Researcher: What surface of the target does this binder cover? The target is a DUF3135 domain-containing protein from Comamonadaceae, and the design is an 87-residue minibinder.

Target sequence: MSAAQYRAERAQRLLEDPLLQEARQTVIQALQSEVLSLPLGERERREAAVAMLKGAEQFFRVFELVMDGYKLERAELTNAAQIQARHHAIEERMRNG

Starting design: MRRLSKEKRSEVIDELVDLAEELLSDSSEDFAGLSNEEMLEIFYFIYLFFKRLFRTGPGNPRFKRYLNKINAQIEHLKEALEEAKRK

Folding the sequences together gives this model.
Amino acid sequence: MSAAQYRAERAQRLLEDPLLQEARQTVIQALQSEVLSLPLGERERREAAVAMLKGAEQFFRVFELVMDGYKLERAELTNAAQIQARHHAIEERMRNG
Amino acid sequence: MRRLSKEKRSEVIDELVDLAEELLSDSSEDFAGLSNEEMLEIFYFIYLFFKRLFRTGPGNPRFKRYLNKINAQIEHLKEALEEAKRK
């Protein structure tokens, strides 16, 4: 059994685990609810919640790719660039404040 | 509800930590091409996600140490991004 195959089996067991699926759903739903319910004056909190949702998407996508035996693709890198632009805008505001 | 024992939960958490450390290590080729910004977003989420898992389960000293490592990585990435912006 290769190291890559072993990692794929480990990733599959984790993605299928009911405890992790429940925790994943709970945290993601809490972040989504925060994004939708925060008042307009809470822009920094909303942007942080959106960044964490993008991080969640990337984190579990990596596990899925490992499970399927694939490497990151161009589409993943394009999404990464979009995430970078969002964070850059946040960091630019911190610089100018 | 009570179907999952504390032992089963601890085992799942330990396995998650093992795999996450392996996949997110500097020596892993599986994630070549991730930027510091992408890594920061992943670590932001991992911090929140693992903190919630830790809060709701039995104390797991390995999990707490990993949470501390995640926080350290967040601070390191923020510092690196701030340094790059000073130009």

Modeller: It covers a mostly helical surface rich in leucine, valine and phenylalanine, with a few charged residues alongside. The binder's first two helices supply most of the contacts. Every structure and binding effect we discuss is computed, not measured.

Researcher: Does F49M leave the binder's affinity intact?

Modeller: No, predicted affinity drops. Phe49, on the binder's second helix, rests against target Leu20, Ala23, Arg24 and Phe60. Methionine keeps Leu20 and Arg24 but loses the others, and several contacts shift elsewhere. A flexible chain probably fills this hydrophobic patch less well than a broad ring. Phe49 stays.

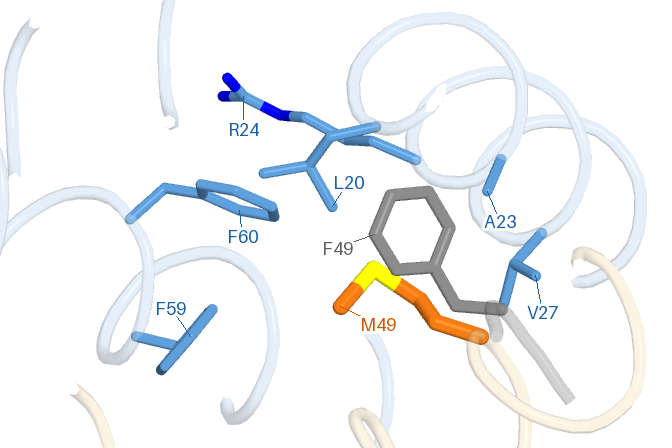
F49M among target Leu20, Ala23, Arg24 and Phe60, with the old side chain gray, the new one orange and target residues blue. In every panel, a dashed line is a polar contact in that particular model; only those that persist from model to model count as bonds in the text.

Researcher: If we make L19K, do we lose affinity?

Modeller: Yes, predicted affinity falls sharply. The binder's Leu19, on its first helix, nestles among target Arg10, Ala11, Leu14 and Phe63. The variant has no reliable bound arrangement, so its contacts are unknown. Lysine would presumably bring a positive charge into a greasy spot beside an arginine. Leucine is retained.

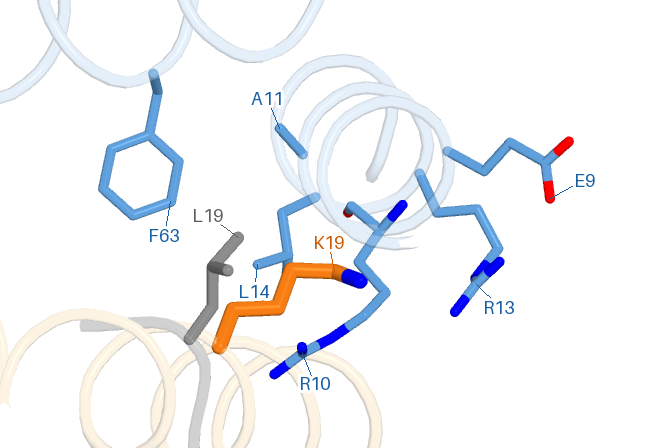
L19K laid onto the earlier design's pose, near target Arg10, Ala11, Leu14 and Phe63.

Researcher: Can you determine whether binding rises after E22I with E82T?

Modeller: It falls steeply in the prediction. Binder Glu22, on the first helix, lies against target Arg7 and forms a salt bridge with Arg10, while binder Glu82, on the third, has no lasting contact. The variant cannot be placed with confidence. Losing the salt bridge is a plausible cause, but the mutations are not separated, and neither is kept.

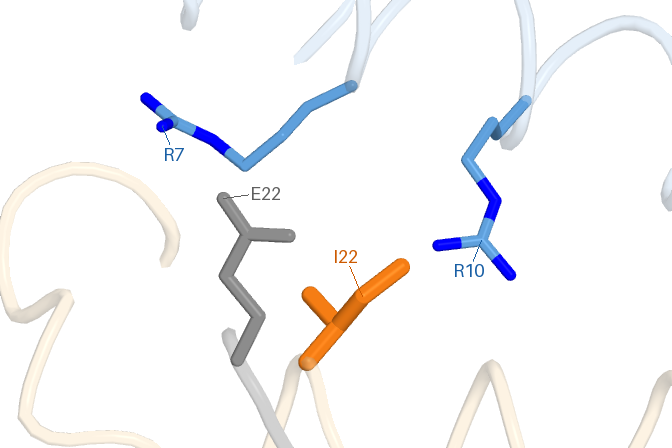
E22I beside target Arg7 and Arg10.

Researcher: True or false: the variant with L4V and E15V binds less tightly than the best design so far.

Modeller: True, it is predicted to bind far less tightly. Leu4, in the binder's opening loop, touches target Leu19, and Glu15, on its first helix, touches target Leu14. No dependable complex emerges for the variant. Valine has less reach than either residue and suits helices less well, so either mutation could contribute. Both are dropped.

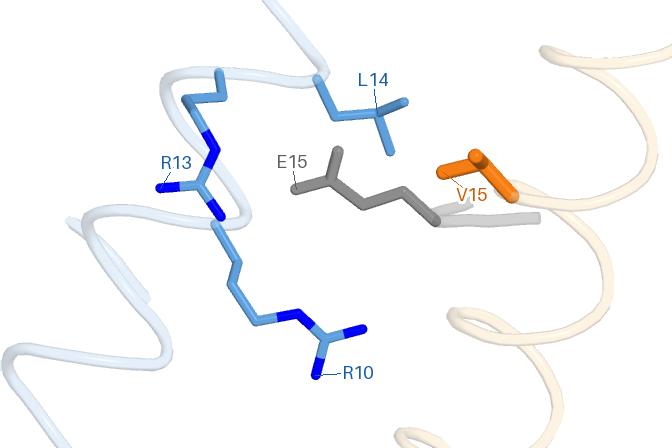
E15V near target Arg10, Arg13 and Leu14.

Researcher: What's the likely effect of E38R?

Modeller: A loss in predicted binding. Glu38, on the binder's second helix, has no consistent partner, whereas arginine reaches target Gln58. That added contact doesn't explain the loss, though the charge reversal may be unfavorable. The starting design remains the best so far.

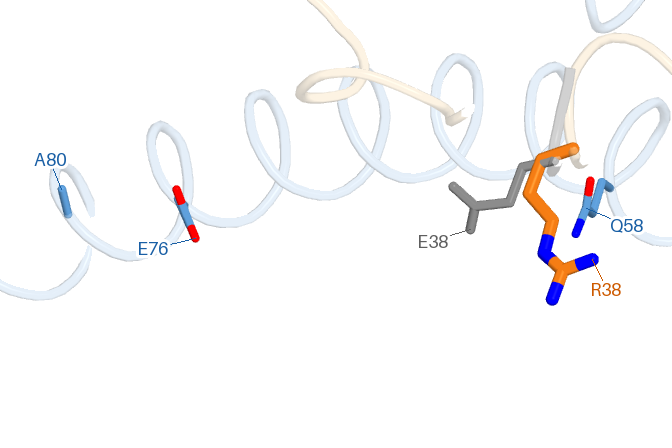
E38R with target Gln58, Glu76 and Ala80.

Researcher: Do E41A and F45T together leave affinity intact?

Modeller: No, modelled affinity drops a long way. Both sit on the binder's second helix. Glu41 hydrogen-bonds to target His87, and Phe45 fits among target Val27, Gly55, Ala56, Phe59 and Phe60. The variant's placement is uncertain. Small, polar threonine would probably leave that hydrophobic hollow underfilled, although the loss of glutamate may matter too. Neither is carried forward.

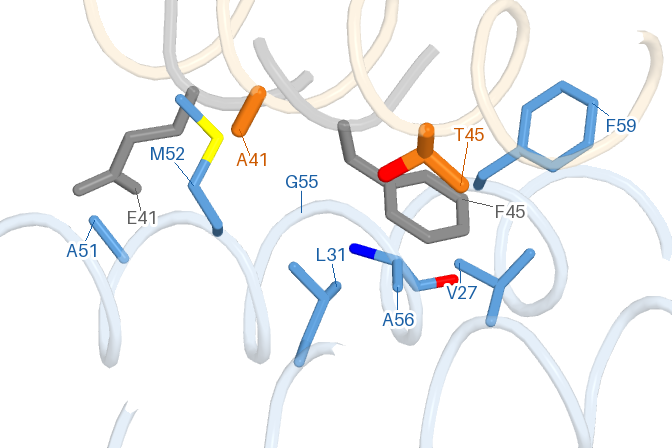
F45T and E41A with target Val27, Ala51, Met52, Gly55, Ala56 and Phe59.

Researcher: If we make M1S, do we lose affinity?

Modeller: No, we are predicted to gain it. Neither methionine nor serine at the tip of the binder's opening loop holds a steady contact with the target, so the contacts offer no explanation. This variant becomes the best design so far.

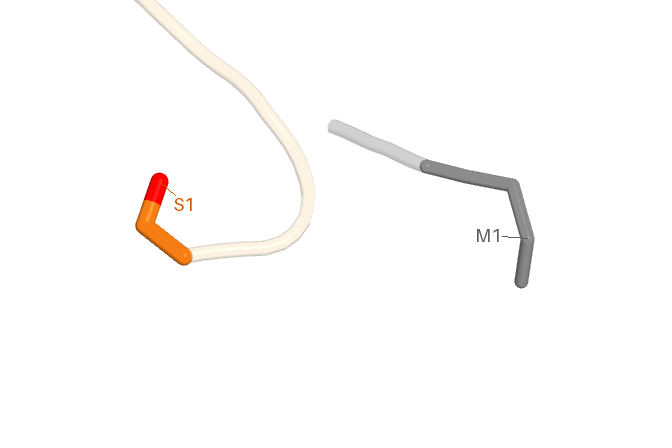
M1S with the old binder laid onto the new pose and no target residue close enough to draw.

Researcher: Does binding rise after E22P with F45Y?

Modeller: No, computed binding falls heavily, and no trustworthy pose emerges. Proline removes binder Glu22's charge pairing with target Arg10 and may distort the first helix. Tyrosine adds a hydroxyl where binder Phe45 meets nonpolar target residues such as Phe59 and Phe60. Either could be responsible, and both are discarded.

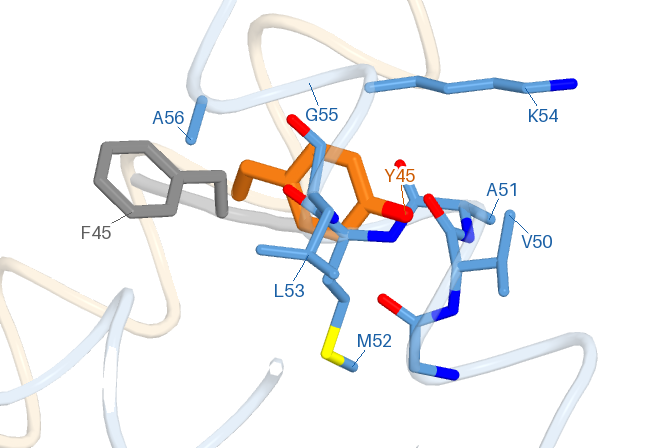
F45Y laid onto the earlier design's pose, near target Ala51, Met52, Gly55 and Ala56.

Researcher: True or false: the L24F variant binds less tightly than the best design so far.

Modeller: True, it is expected to bind less tightly. Leu24, on the binder's first helix, has no stable target contact, while phenylalanine reaches target Phe59, Val62 and Phe63. However, binder Val12, Ala20 and Tyr44 lose touch with target Leu20, Phe59 and Met52, respectively. The ring may make room for itself by disturbing the wider fit. Leu24 stays.

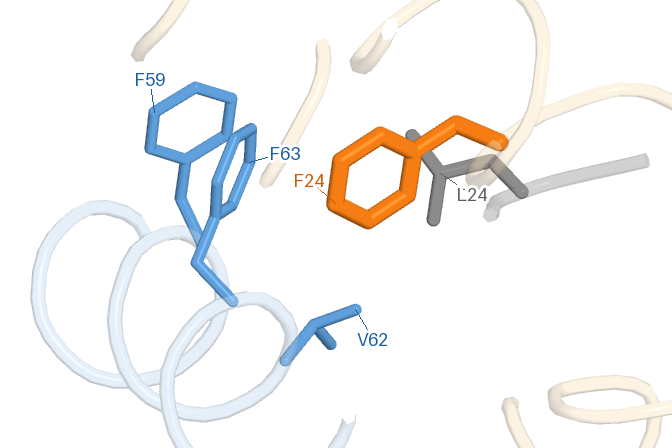
L24F by target Phe59, Val62 and Phe63, with the old binder laid onto the new pose.

Researcher: What's the likely effect of R52H with F63V?

Modeller: A large gain in predicted binding. On the binder's second helix, His52 meets target Ala23, Thr26 and Val27, just as arginine does. Binder position 63, on the third helix, has no steady target contact with either side chain. Meanwhile, binder Phe45 trades target Val27 for Met52. Compact, mostly neutral histidine may suit its uncharged neighbors better, or valine may alter the binder's own packing, but the contacts don't settle it. Both mutations are carried forward.

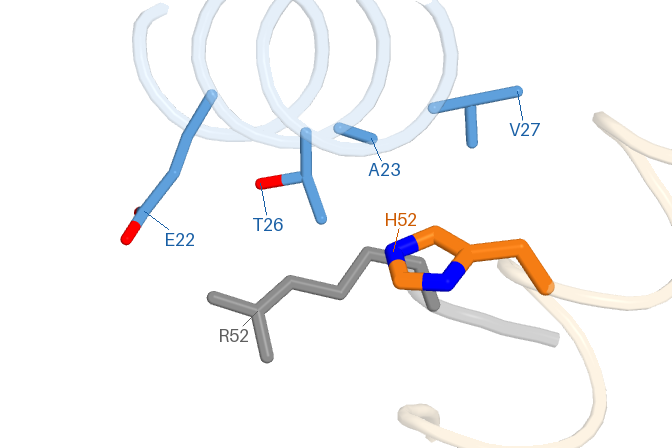
R52H beside target Glu22, Ala23, Thr26 and Val27.

Researcher: Do L4Y and A20S leave affinity intact?

Modeller: Predicted affinity actually increases. In the best design so far, binder Leu4 no longer touches the target consistently. Tyrosine there lies against target Asp17 and Leu19 and hydrogen-bonds to the aspartate. Ser20, on the binder's first helix, keeps alanine's contact with target Phe59. A ring bearing a hydroxyl seems well matched to a leucine and an acid, though serine could share the credit. Both are adopted.

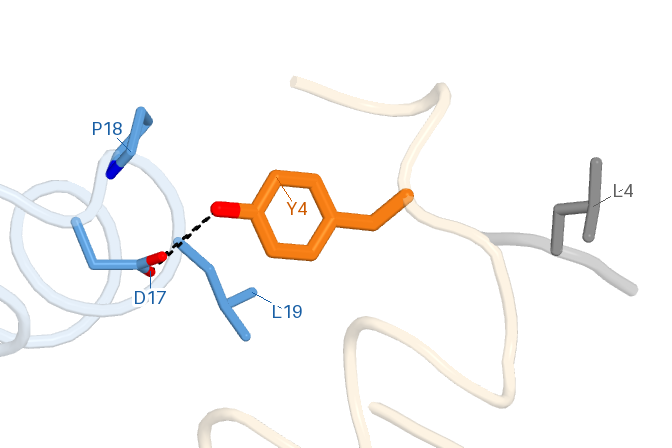
L4Y near target Asp17, Pro18 and Leu19, with the old binder laid onto the new pose.

Researcher: If we make Q73R, do we lose affinity?

Modeller: No, modelled affinity is about the same. Neither side chain engages the target from this spot on the binder's third helix, which probably explains the tolerance. Elsewhere, target Phe59 gains a contact with binder Leu24 and loses one with binder Phe31. The mutation is not kept.

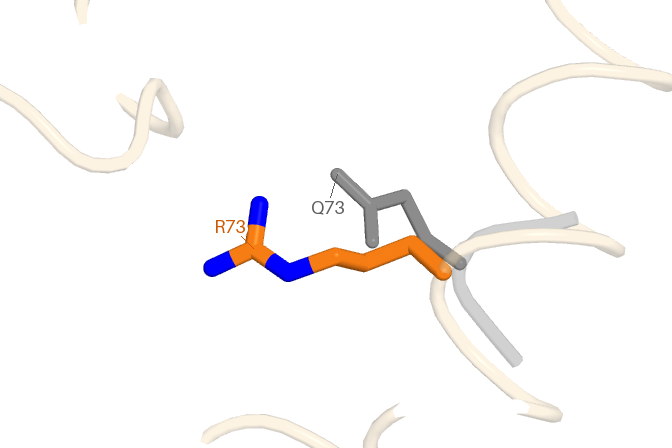
Q73R, with no target residue near enough to draw.

Researcher: Determine whether binding rises after Y44L with E75A.

Modeller: No, it stays flat in the prediction. At position 44 on the binder's second helix, leucine leans on target Met52 as tyrosine does. Binder position 75, on the third helix, lacks a lasting contact before or after. The best design so far is unchanged.

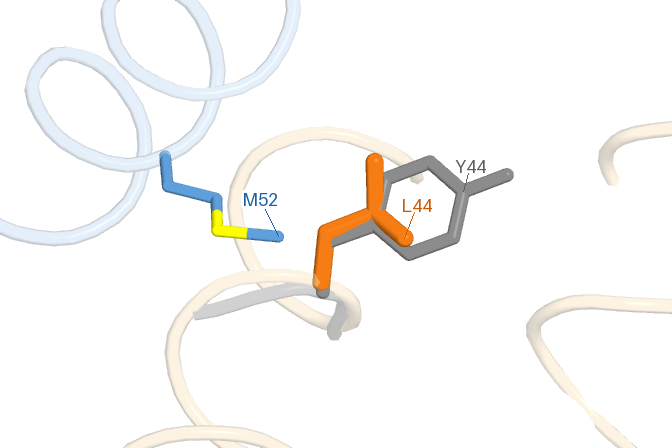
Y44L, from the paired variant, beside target Met52.

Researcher: True or false: Y44L alone binds less tightly than the best design so far.

Modeller: False; predicted binding is roughly equal. The contact with target Met52 again survives, and binder Asp30 picks up target Val62. Either side chain apparently gives the methionine enough nonpolar surface, and the result suggests E75A has little effect in the pair. Tyr44 stays.

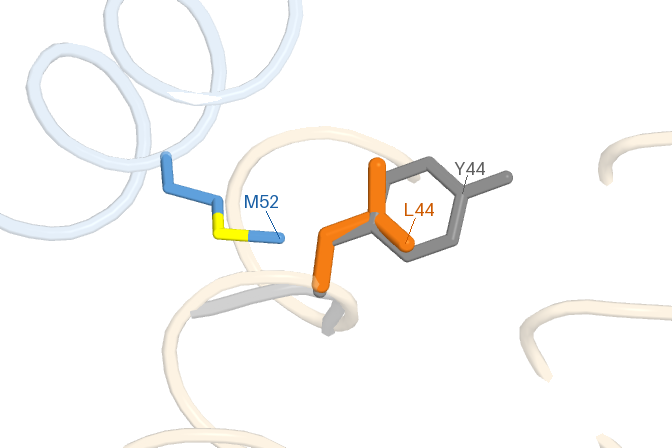
Y44L alone beside target Met52.

Researcher: What's the likely effect of E41K with L53Q?

Modeller: A large loss in expected binding. Both lie on the binder's second helix. Glu41 now rests against target Ala51 and Lys54; lysine keeps the alanine contact but puts a like charge near Lys54. Binder Leu53 touches target Leu20, whereas glutamine moves to target Ala23 and Val27. Among other shifts, binder Glu15 switches its salt bridge from target Arg13 to Arg10. Charge repulsion and a polar amide on a nonpolar surface are both plausible costs, and neither is isolated. Both mutations are rejected.

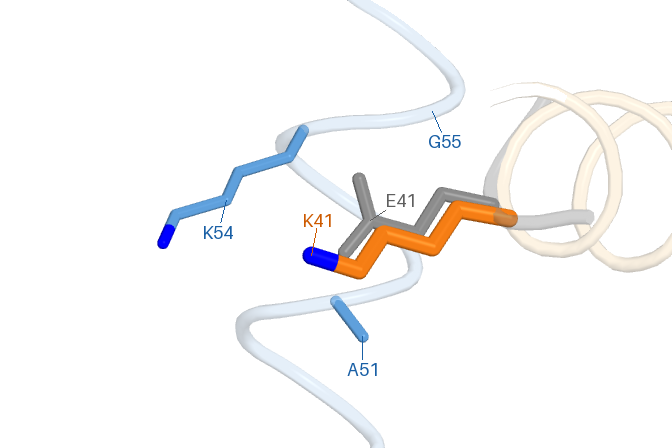
E41K near target Ala51, Lys54 and Gly55.

Researcher: Does R9K leave affinity intact?

Modeller: Yes, computed affinity is essentially intact. On the binder's first helix, Arg9 and its replacement both touch target Leu19, probably through the hydrocarbon stretch each side chain offers. With no clear gain, arginine remains.

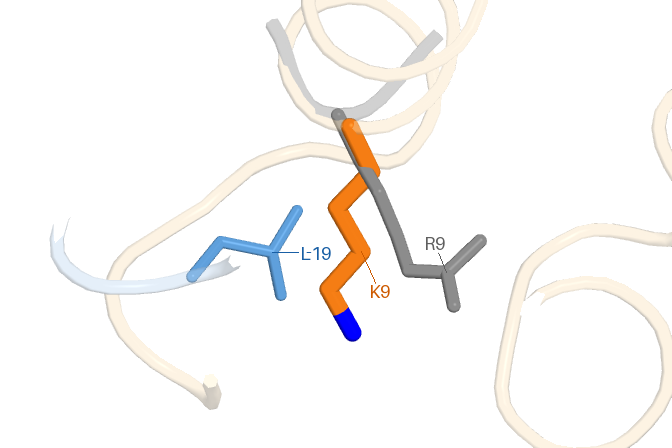
R9K beside target Leu19.

Researcher: Which design is best overall?

Modeller: The one carrying M1S, L4Y, A20S, R52H and F63V. It is predicted to bind far better than the starting design, and its interface is modelled with confidence.

Final design: SRRYSKEKRSEVIDELVDLSEELLSDSSEDFAGLSNEEMLEIFYFIYLFFKHLFRTGPGNPRVKRYLNKINAQIEHLKEALEEAKRK

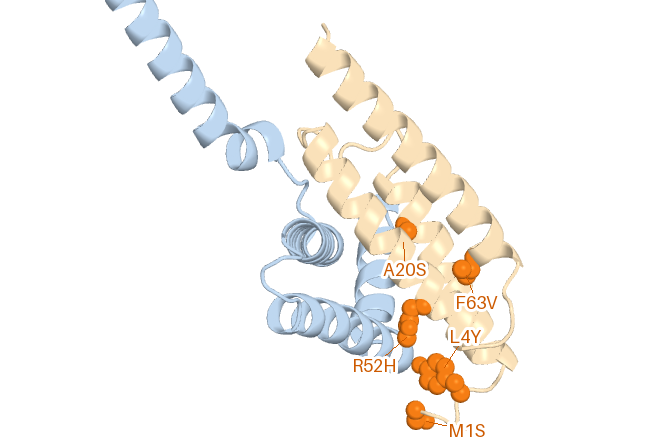
The whole final complex, with the target pale blue, the binder pale orange and side chains that differ from the start as orange spheres.

Researcher: What does this target want from a binder?

Modeller: The predictions favor a closely fitted hydrophobic center. On the binder's first helix, Leu16 and Leu19 cover target Leu14 and Phe63. On its second, Phe45 sits against target Gly55, Ala56, Phe59 and Phe60, and Phe49 against target Ala23, Arg24 and Phe60. Single mutations support the binder's leucine at 19 and aromatic ring at 49, while the case for Phe45 and Leu53 rests on contacts and paired mutations.

Around that center, they favor acids facing the target's arginines: binder Glu15, Glu22 and Asp30 pair with target Arg13, Arg10 and Arg7, respectively. The favored binder also has Tyr4 by target Asp17 and His52 by target Thr26 and Val27, though each arrives with a second mutation. Binder position 9 accepts arginine or lysine, and 44 accepts tyrosine or leucine.

The predictions argue against putting charged or polar groups on the binder's main hydrophobic anchors, removing its salt-bridging acids, or placing a positive charge beside target Lys54, with the caution that much of this comes from paired mutations. They also disfavor phenylalanine at binder position 24 and arginine at 38, where a larger side chain makes new contacts and yet predicted binding falls.